Student: The target is a peptidylprolyl isomerase from Hexamita inflata. Its sequence is: MNIEKKILRPGDGQHFPLRGQTITIHYTGAFTNKTVFDSSRHRNQVYRFRLGLDQTIKAFDIFYQMSLREHVVIKVPWQLAYGELGLPNVVPPKTDVMFDLELLKID

The starting binder is a nanobody: QVQLVESGGGLVQAGGSLRLSCTASGYTVSSLTMAWYRQAPGKERELVAAIYTDGSTLYADSVKGRFTISRDNTKNTVSLQMDSLKPEDTAVYYCNAVKRNDPSPMIKTFWGQGTQVTVSS

Backbone model:
């Protein structure tokens, strides 16, 4: 399964996160009709997690291919997002999604 | 760490019934989305049934009306009652648990080892 990635703003091309590092991001998740279902920006709160430790949906492994300050939109097949179960009351089963992702910091 | 242990598989005649059970350790089953998947030889693993934290359920079309997923919080188990079994139901059945945290991208998934169900004609 492939993630389609469109770069909105290139990163620095030099600093890529490694497995185990904590990264700080903003994200907006939306359906393919662009209706938003979740956004760190709407909460005015960055999202932090350790990359490669199974703490997020699989699609967020895309951050390995992003350099610091990179801003992208990805189209994600449901198998790499919320799967056959979906996310109750938020994302239906077997639903492809989109994410607007911005890599803000690498620790 | 969540550990999932399945039981109840076996050999059964077509038209018969079987009850699978999955016991979780590490979390209460009411805090997890619990599901049963199955995989027949040469086929991809497919969802059979799920029970969400709010108690709502989801069934594959192929099993609606024949299978019932249920949760027992006192035993910390999720069960799959399988009635009117057909040879096409023959597969390894896997218990699955998903823990979701806020924000929505945080998901942790756990799998059991699987239990064989064989339905003979």
């Amino acid at each position: 399964m492939n993630i389609e990635k469109k770069i909105l703003r290139p990163g620095d091309g030099q600093h890529f996160p490694l497995r185990g590092q904590t990264i700080t991001i903003h994200y907006t998740g939306a359906f393919t009709n662009k209706t938003v279902f979740d956004s760190s920006r709407h909460r005015n709160q960055v999202y932090r997690f350790r990359l490669g430790l199974d703490q997020t949906i699989k699609a967020f492994d895309i951050f390995y291919q992003m350099s610091l300050r990179e801003h992208v939109v990805i189209k994600v097949p449901w198998q790499l997002a919320y799967g056959e179960l979906g996310l109750p009351n938020v994302v239906p089963p077997k639903t492809d999604v989109m994410f607007d992702l911005e890599l803000l910091k690498i620790d | 760490q969540v550990q999932l242990v399945e039981s109840g598989g076996g050999l059964v005649q077509a038209g018969g019934s079987l009850r699978l059970s999955c016991t979780a350790s590490g979390y209460t089953v009411s805090s997890l989305t619990m599901a049963w998947y199955r995989q027949a030889p040469g086929k991809e693993r497919e969802l059979v049934a799920a029970i969400y934290t709010d108690g709502s359920t989801l069934y594959a079309d192929s099993v609606k009306g024949r299978f019932t997923i249920s949760r027992d919080n006192t035993k910390n188990t999720v069960s799959l009652q399988m009635d009117s079994l057909k040879p096409e139901d023959t597969a390894v059945y896997y218990c699955n648990a998903v823990k979701r945290n806020d924000p929505s991208p945080m998901i942790k998934t756990f799998w059991g080892q699987g239990t064989q169900v064989t339905v003979s004609s």

What is the site like?

Tutor: It combines target aromatics such as Y27, Y47, F60 and Y82 with acidic D38 and loops around Q55 and L85. Numbering is sequential along each chain, not an antibody scheme. All structures here are computed, so every effect on binding is a prediction.

Student: What does P105S do in the binder's CDR3?

Tutor: P105 rests against target Y27, Y47 and F60 and shares a backbone hydrogen bond with I57. Predicted affinity falls sharply. No reliable pose emerges, but serine probably offers those rings too little nonpolar surface.

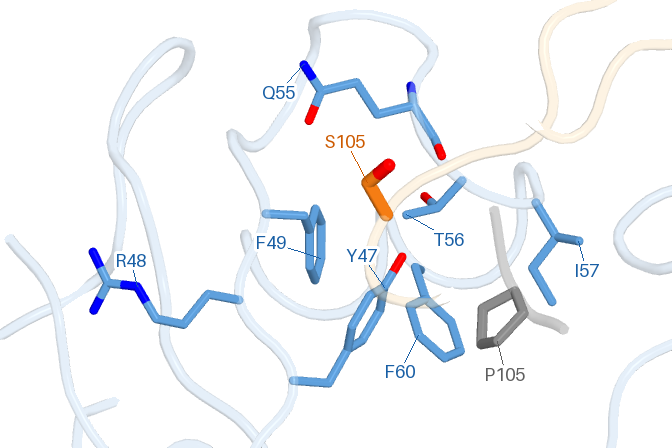
P105S is shown near target Y47, I57 and F60, with the old side chain gray, the new orange and target residues blue. The close-ups each come from a single predicted structure, whose polar contacts are dashed; the text counts only contacts that most of the models share.

Student: And Y52R/L58T/I107Q?

Tutor: In CDR2, Y52 hydrogen-bonds to the target's L85 backbone and touches P88, while L58 grazes E84 and P93. CDR3's I107 contacts target I57 and Y82 and pairs backbones with Q55. This trial ranks lower. R52 loses its bond, Q107 loses Y82, T58 has no steady contact, and framework L47 loses its bond to target E84. Any of these could contribute.

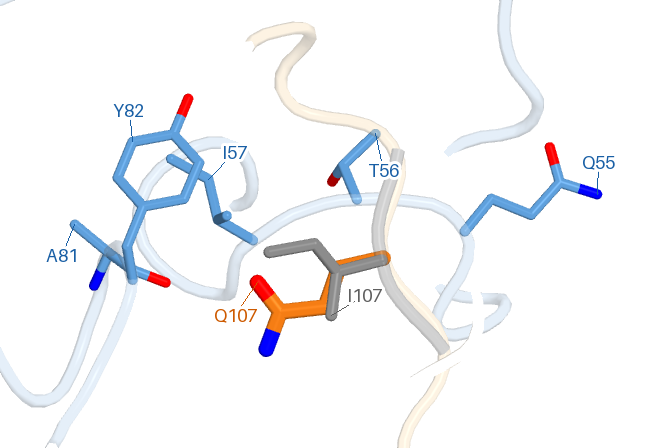
I107Q is shown with target Q55, I57 and Y82.

Student: What about Y52F/S104K/I107F?

Tutor: Besides Y52 and I107, this replaces CDR3's S104, which hydrogen-bonds to target D38 and Y82 through both backbone and side chain. The predicted loss is large. There is no dependable pose, and no single mutation can be blamed.

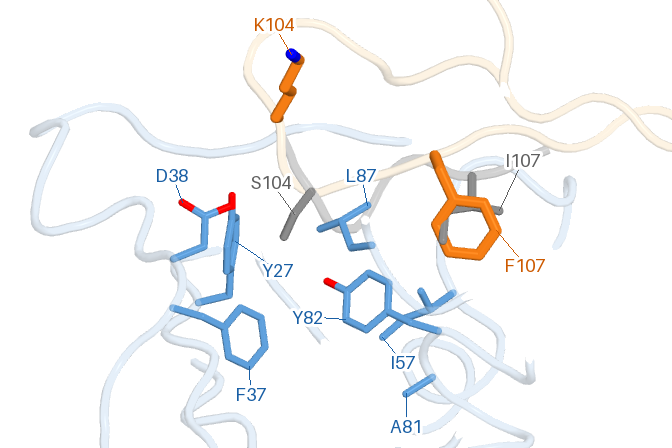
I107F and S104K appear with target D38, I57 and Y82.

Student: How does P105F fare?

Tutor: It replaces the proline lying against target Y27, Y47 and F60. Predicted affinity is about unchanged, so proline stays. F105 sits elsewhere, against target F37, D38, L87 and V90, while binder M106 takes over Y27 and F60. Binder R100 and S104 each lose a hydrogen bond, so gains and losses may cancel.

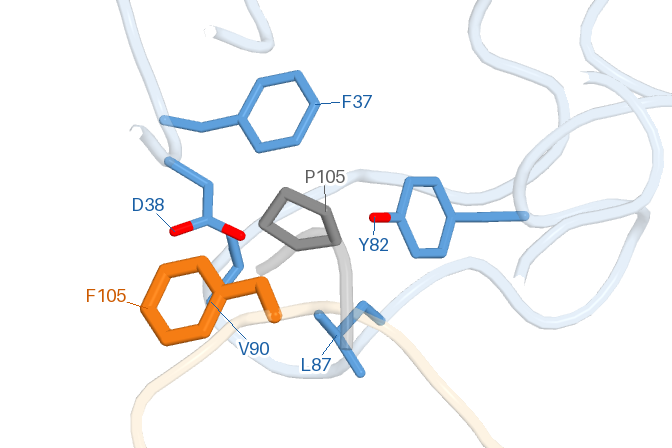
P105F is shown with target F37, D38, L87 and V90.

Student: And S104W?

Tutor: The serine bonded to target D38 and Y82 gives way to tryptophan, which is predicted to bind far worse. No convincing pose results; the site probably needs the hydroxyl, the small size, or both.

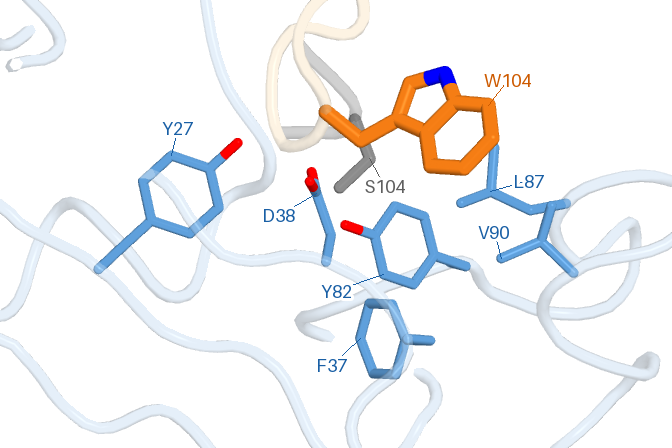
S104W appears among target F37, D38 and Y82.

Student: What happens with P105I?

Tutor: The proline against the target's aromatic rings becomes isoleucine, and predicted affinity is lower. The pose is uncertain, but hydrophobicity alone seems insufficient here, so shape may matter.

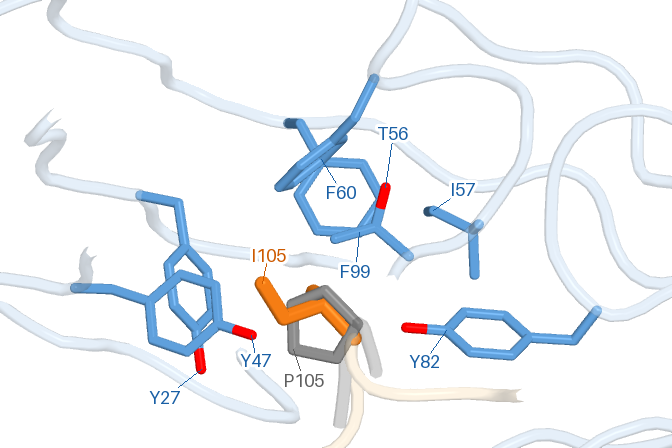
P105I is shown with target Y27, Y47 and F60.

Student: What about A35V/V98W/S104V?

Tutor: CDR1's A35 touches target L85, CDR3's V98 skims it, and S104 bonds to target D38 and Y82. The combination ranks far lower, without a trustworthy pose. Losing serine's hydroxyl is a plausible cause, though crowding around L85 could contribute too.

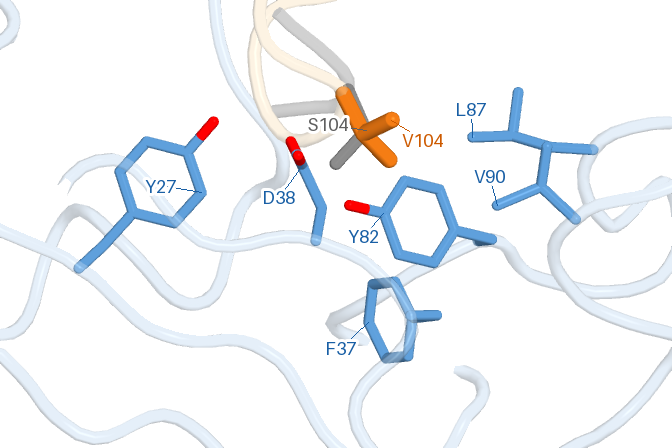
S104V appears beside target D38 and Y82.

Student: And L58M?

Tutor: Binder L58 only brushes target E84 and P93. Predicted affinity falls. Methionine yields no clear pose, and those faint contacts don't explain the loss.

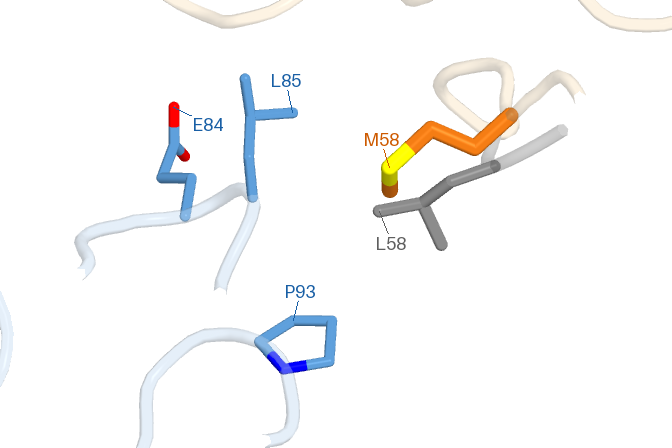
L58M is shown with target E84, L85 and P93.

Student: How does P105K do?

Tutor: Lysine replaces the proline facing target Y27, Y47 and F60, for a large predicted loss. The pose is unresolved, but burying a charge in such nonpolar surroundings is probably costly.

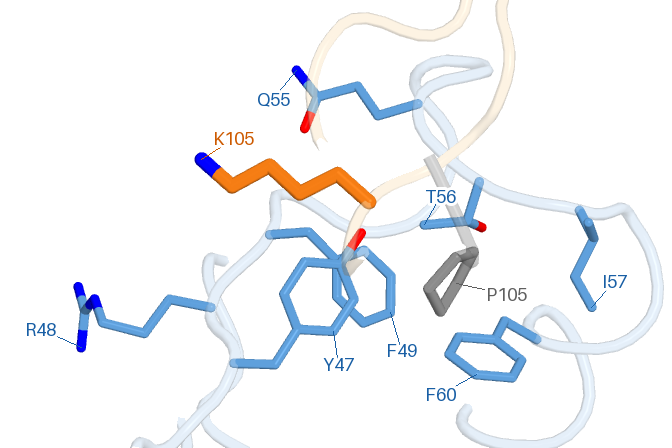
P105K appears near target Y47, F49 and F60.

Student: And A35M?

Tutor: Binder A35 lies against target L85. With methionine, predicted affinity is much lower. No reliable pose is available, though there may be room for little more than a methyl group.

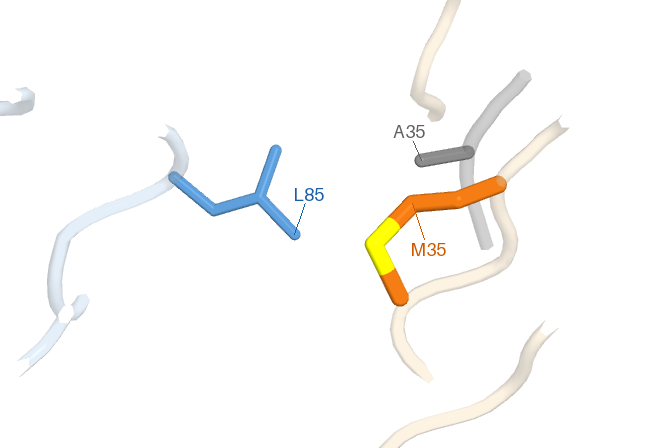
A35M is shown beside target L85.

Student: What does K108Q do?

Tutor: K108, in CDR3, scarcely reaches target L53 and D54. Predicted affinity rises, and this becomes the working design. Q108 lies against target D54 and Q55 and hydrogen-bonds to the D54 backbone. Its shorter, neutral amide apparently suits that loop better than lysine does.

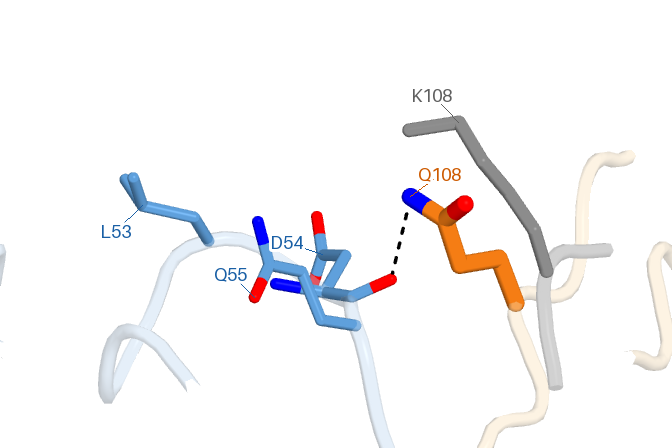
K108Q appears with target L53, D54 and Q55.

Student: What about P105F on this background?

Tutor: Here P105 touches target Y27 and F60 and pairs backbones with I57. The variant is predicted to bind better, so F105 joins Q108 in the working design. It again meets target F37, D38, L87 and V90, while binder N101 gains a bond to the target's Q55 backbone. That bond may help explain why a previously neutral mutation now helps.

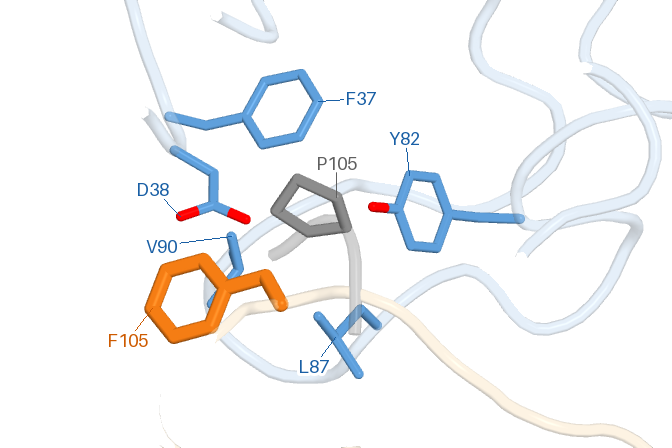
P105F is shown among target F37, D38, Y82 and L87.

Student: And Q108L?

Tutor: Q108 bonds to the target's D54 backbone and touches Q55. Predicted affinity falls steeply. Leucine still touches Q55, but its side chain cannot hydrogen-bond, and binder N101 loses its bond too. Polar contacts to this loop seem to matter.

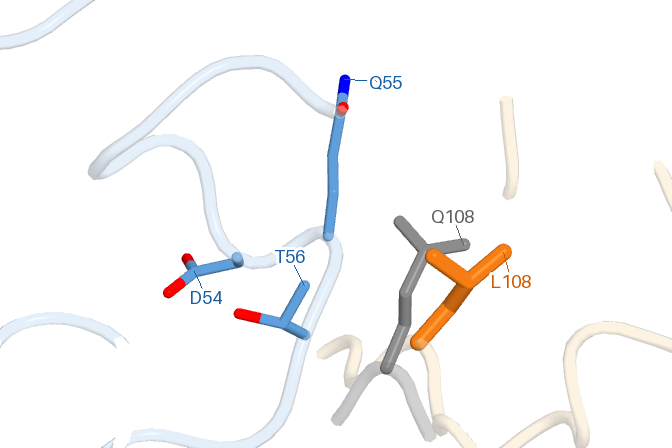
Q108L appears with target D54, Q55 and T56.

Student: How does R100Q/N101G/D102Y fare?

Tutor: In CDR3, R100 touches target L87, N101 bonds to target Q55, and D102 has no lasting contact. The result is a predicted gain, and all three enter the working design. Q100 keeps L87, G101 lets go, and Y102 hydrogen-bonds to target R43 and, through its backbone, Y47. The pose shifts, placing F105 among target Y27, Y47, F49 and F60. The new bonds or glycine's flexibility may help, but their effects can't be separated.

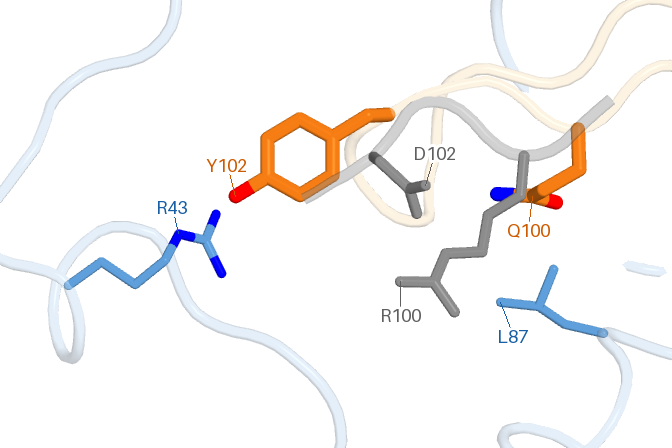
R100Q and D102Y are shown with target R43 and L87.

Student: What about L58E?

Tutor: Binder L58 still lightly touches target E84 and P93. This trial ranks lower. E58 only grazes P93, and binder L47 and Y52 lose their bonds to target E84 and L85. Repulsion from E84 is possible, but neutral methionine also lost ground, so leucine's shape may matter.

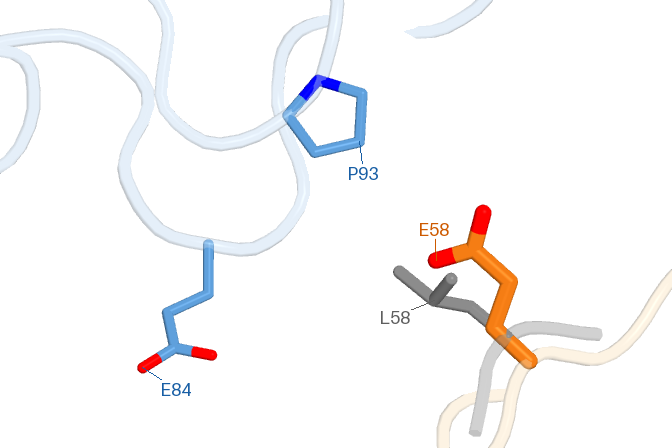
L58E appears beside target E84 and P93.

Student: And A50V?

Tutor: A50, in CDR2, makes marginal contact with target L85. Valine is predicted to bind worse. It contacts L85 more fully, but binder I107 loses a backbone bond to target T56, perhaps because the extra bulk nudges the nanobody.

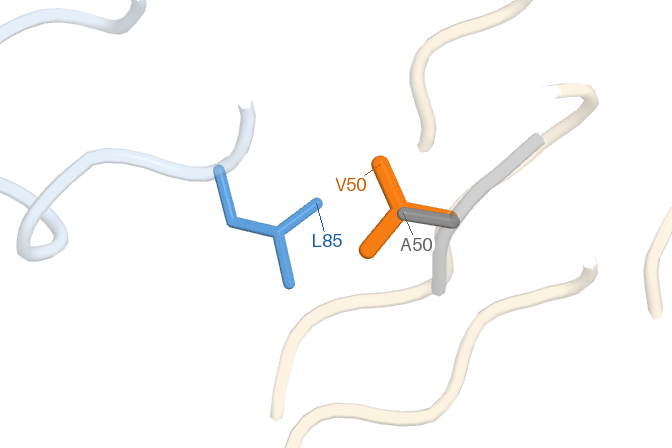
A50V is shown beside target L85.

Student: Which design is best overall?

Tutor: The one carrying R100Q/N101G/D102Y/P105F/K108Q, with predicted affinity far higher than at the start: QVQLVESGGGLVQAGGSLRLSCTASGYTVSSLTMAWYRQAPGKERELVAAIYTDGSTLYADSVKGRFTISRDNTKNTVSLQMDSLKPEDTAVYYCNAVKQGYPSFMIQTFWGQGTQVTVSS

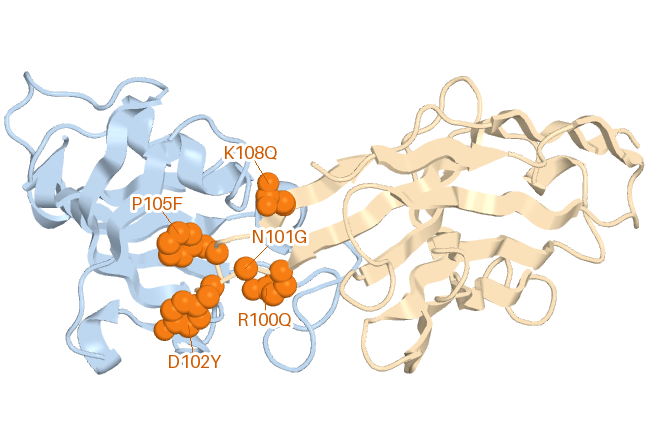
The final complex has the target pale blue, the binder pale orange and side chains that differ from the start as orange spheres.

Student: What does this target want from a binder?

Tutor: The predictions favor an interface led by CDR3. Small, polar S104 bonds to target D38 and Y82. Aromatic F105 fills a nonpolar pocket of target I25, Y27, Y47, F49, I57 and F60, with binder P103 and M106 alongside. Hydrophobic I107 pairs its backbone with target Q55 and T56. Glutamine is preferred at 108, although its D54 bond is absent from the final model, and Q100, G101 and Y102 are supported only as a set.

Around target E84 and L85, the predictions favor keeping binder L47, Y52 and L58, with small alanines at 35 and 50. They disfavor enlarging those alanines, replacing S104, putting serine, lysine or isoleucine at 105, and placing leucine at 108.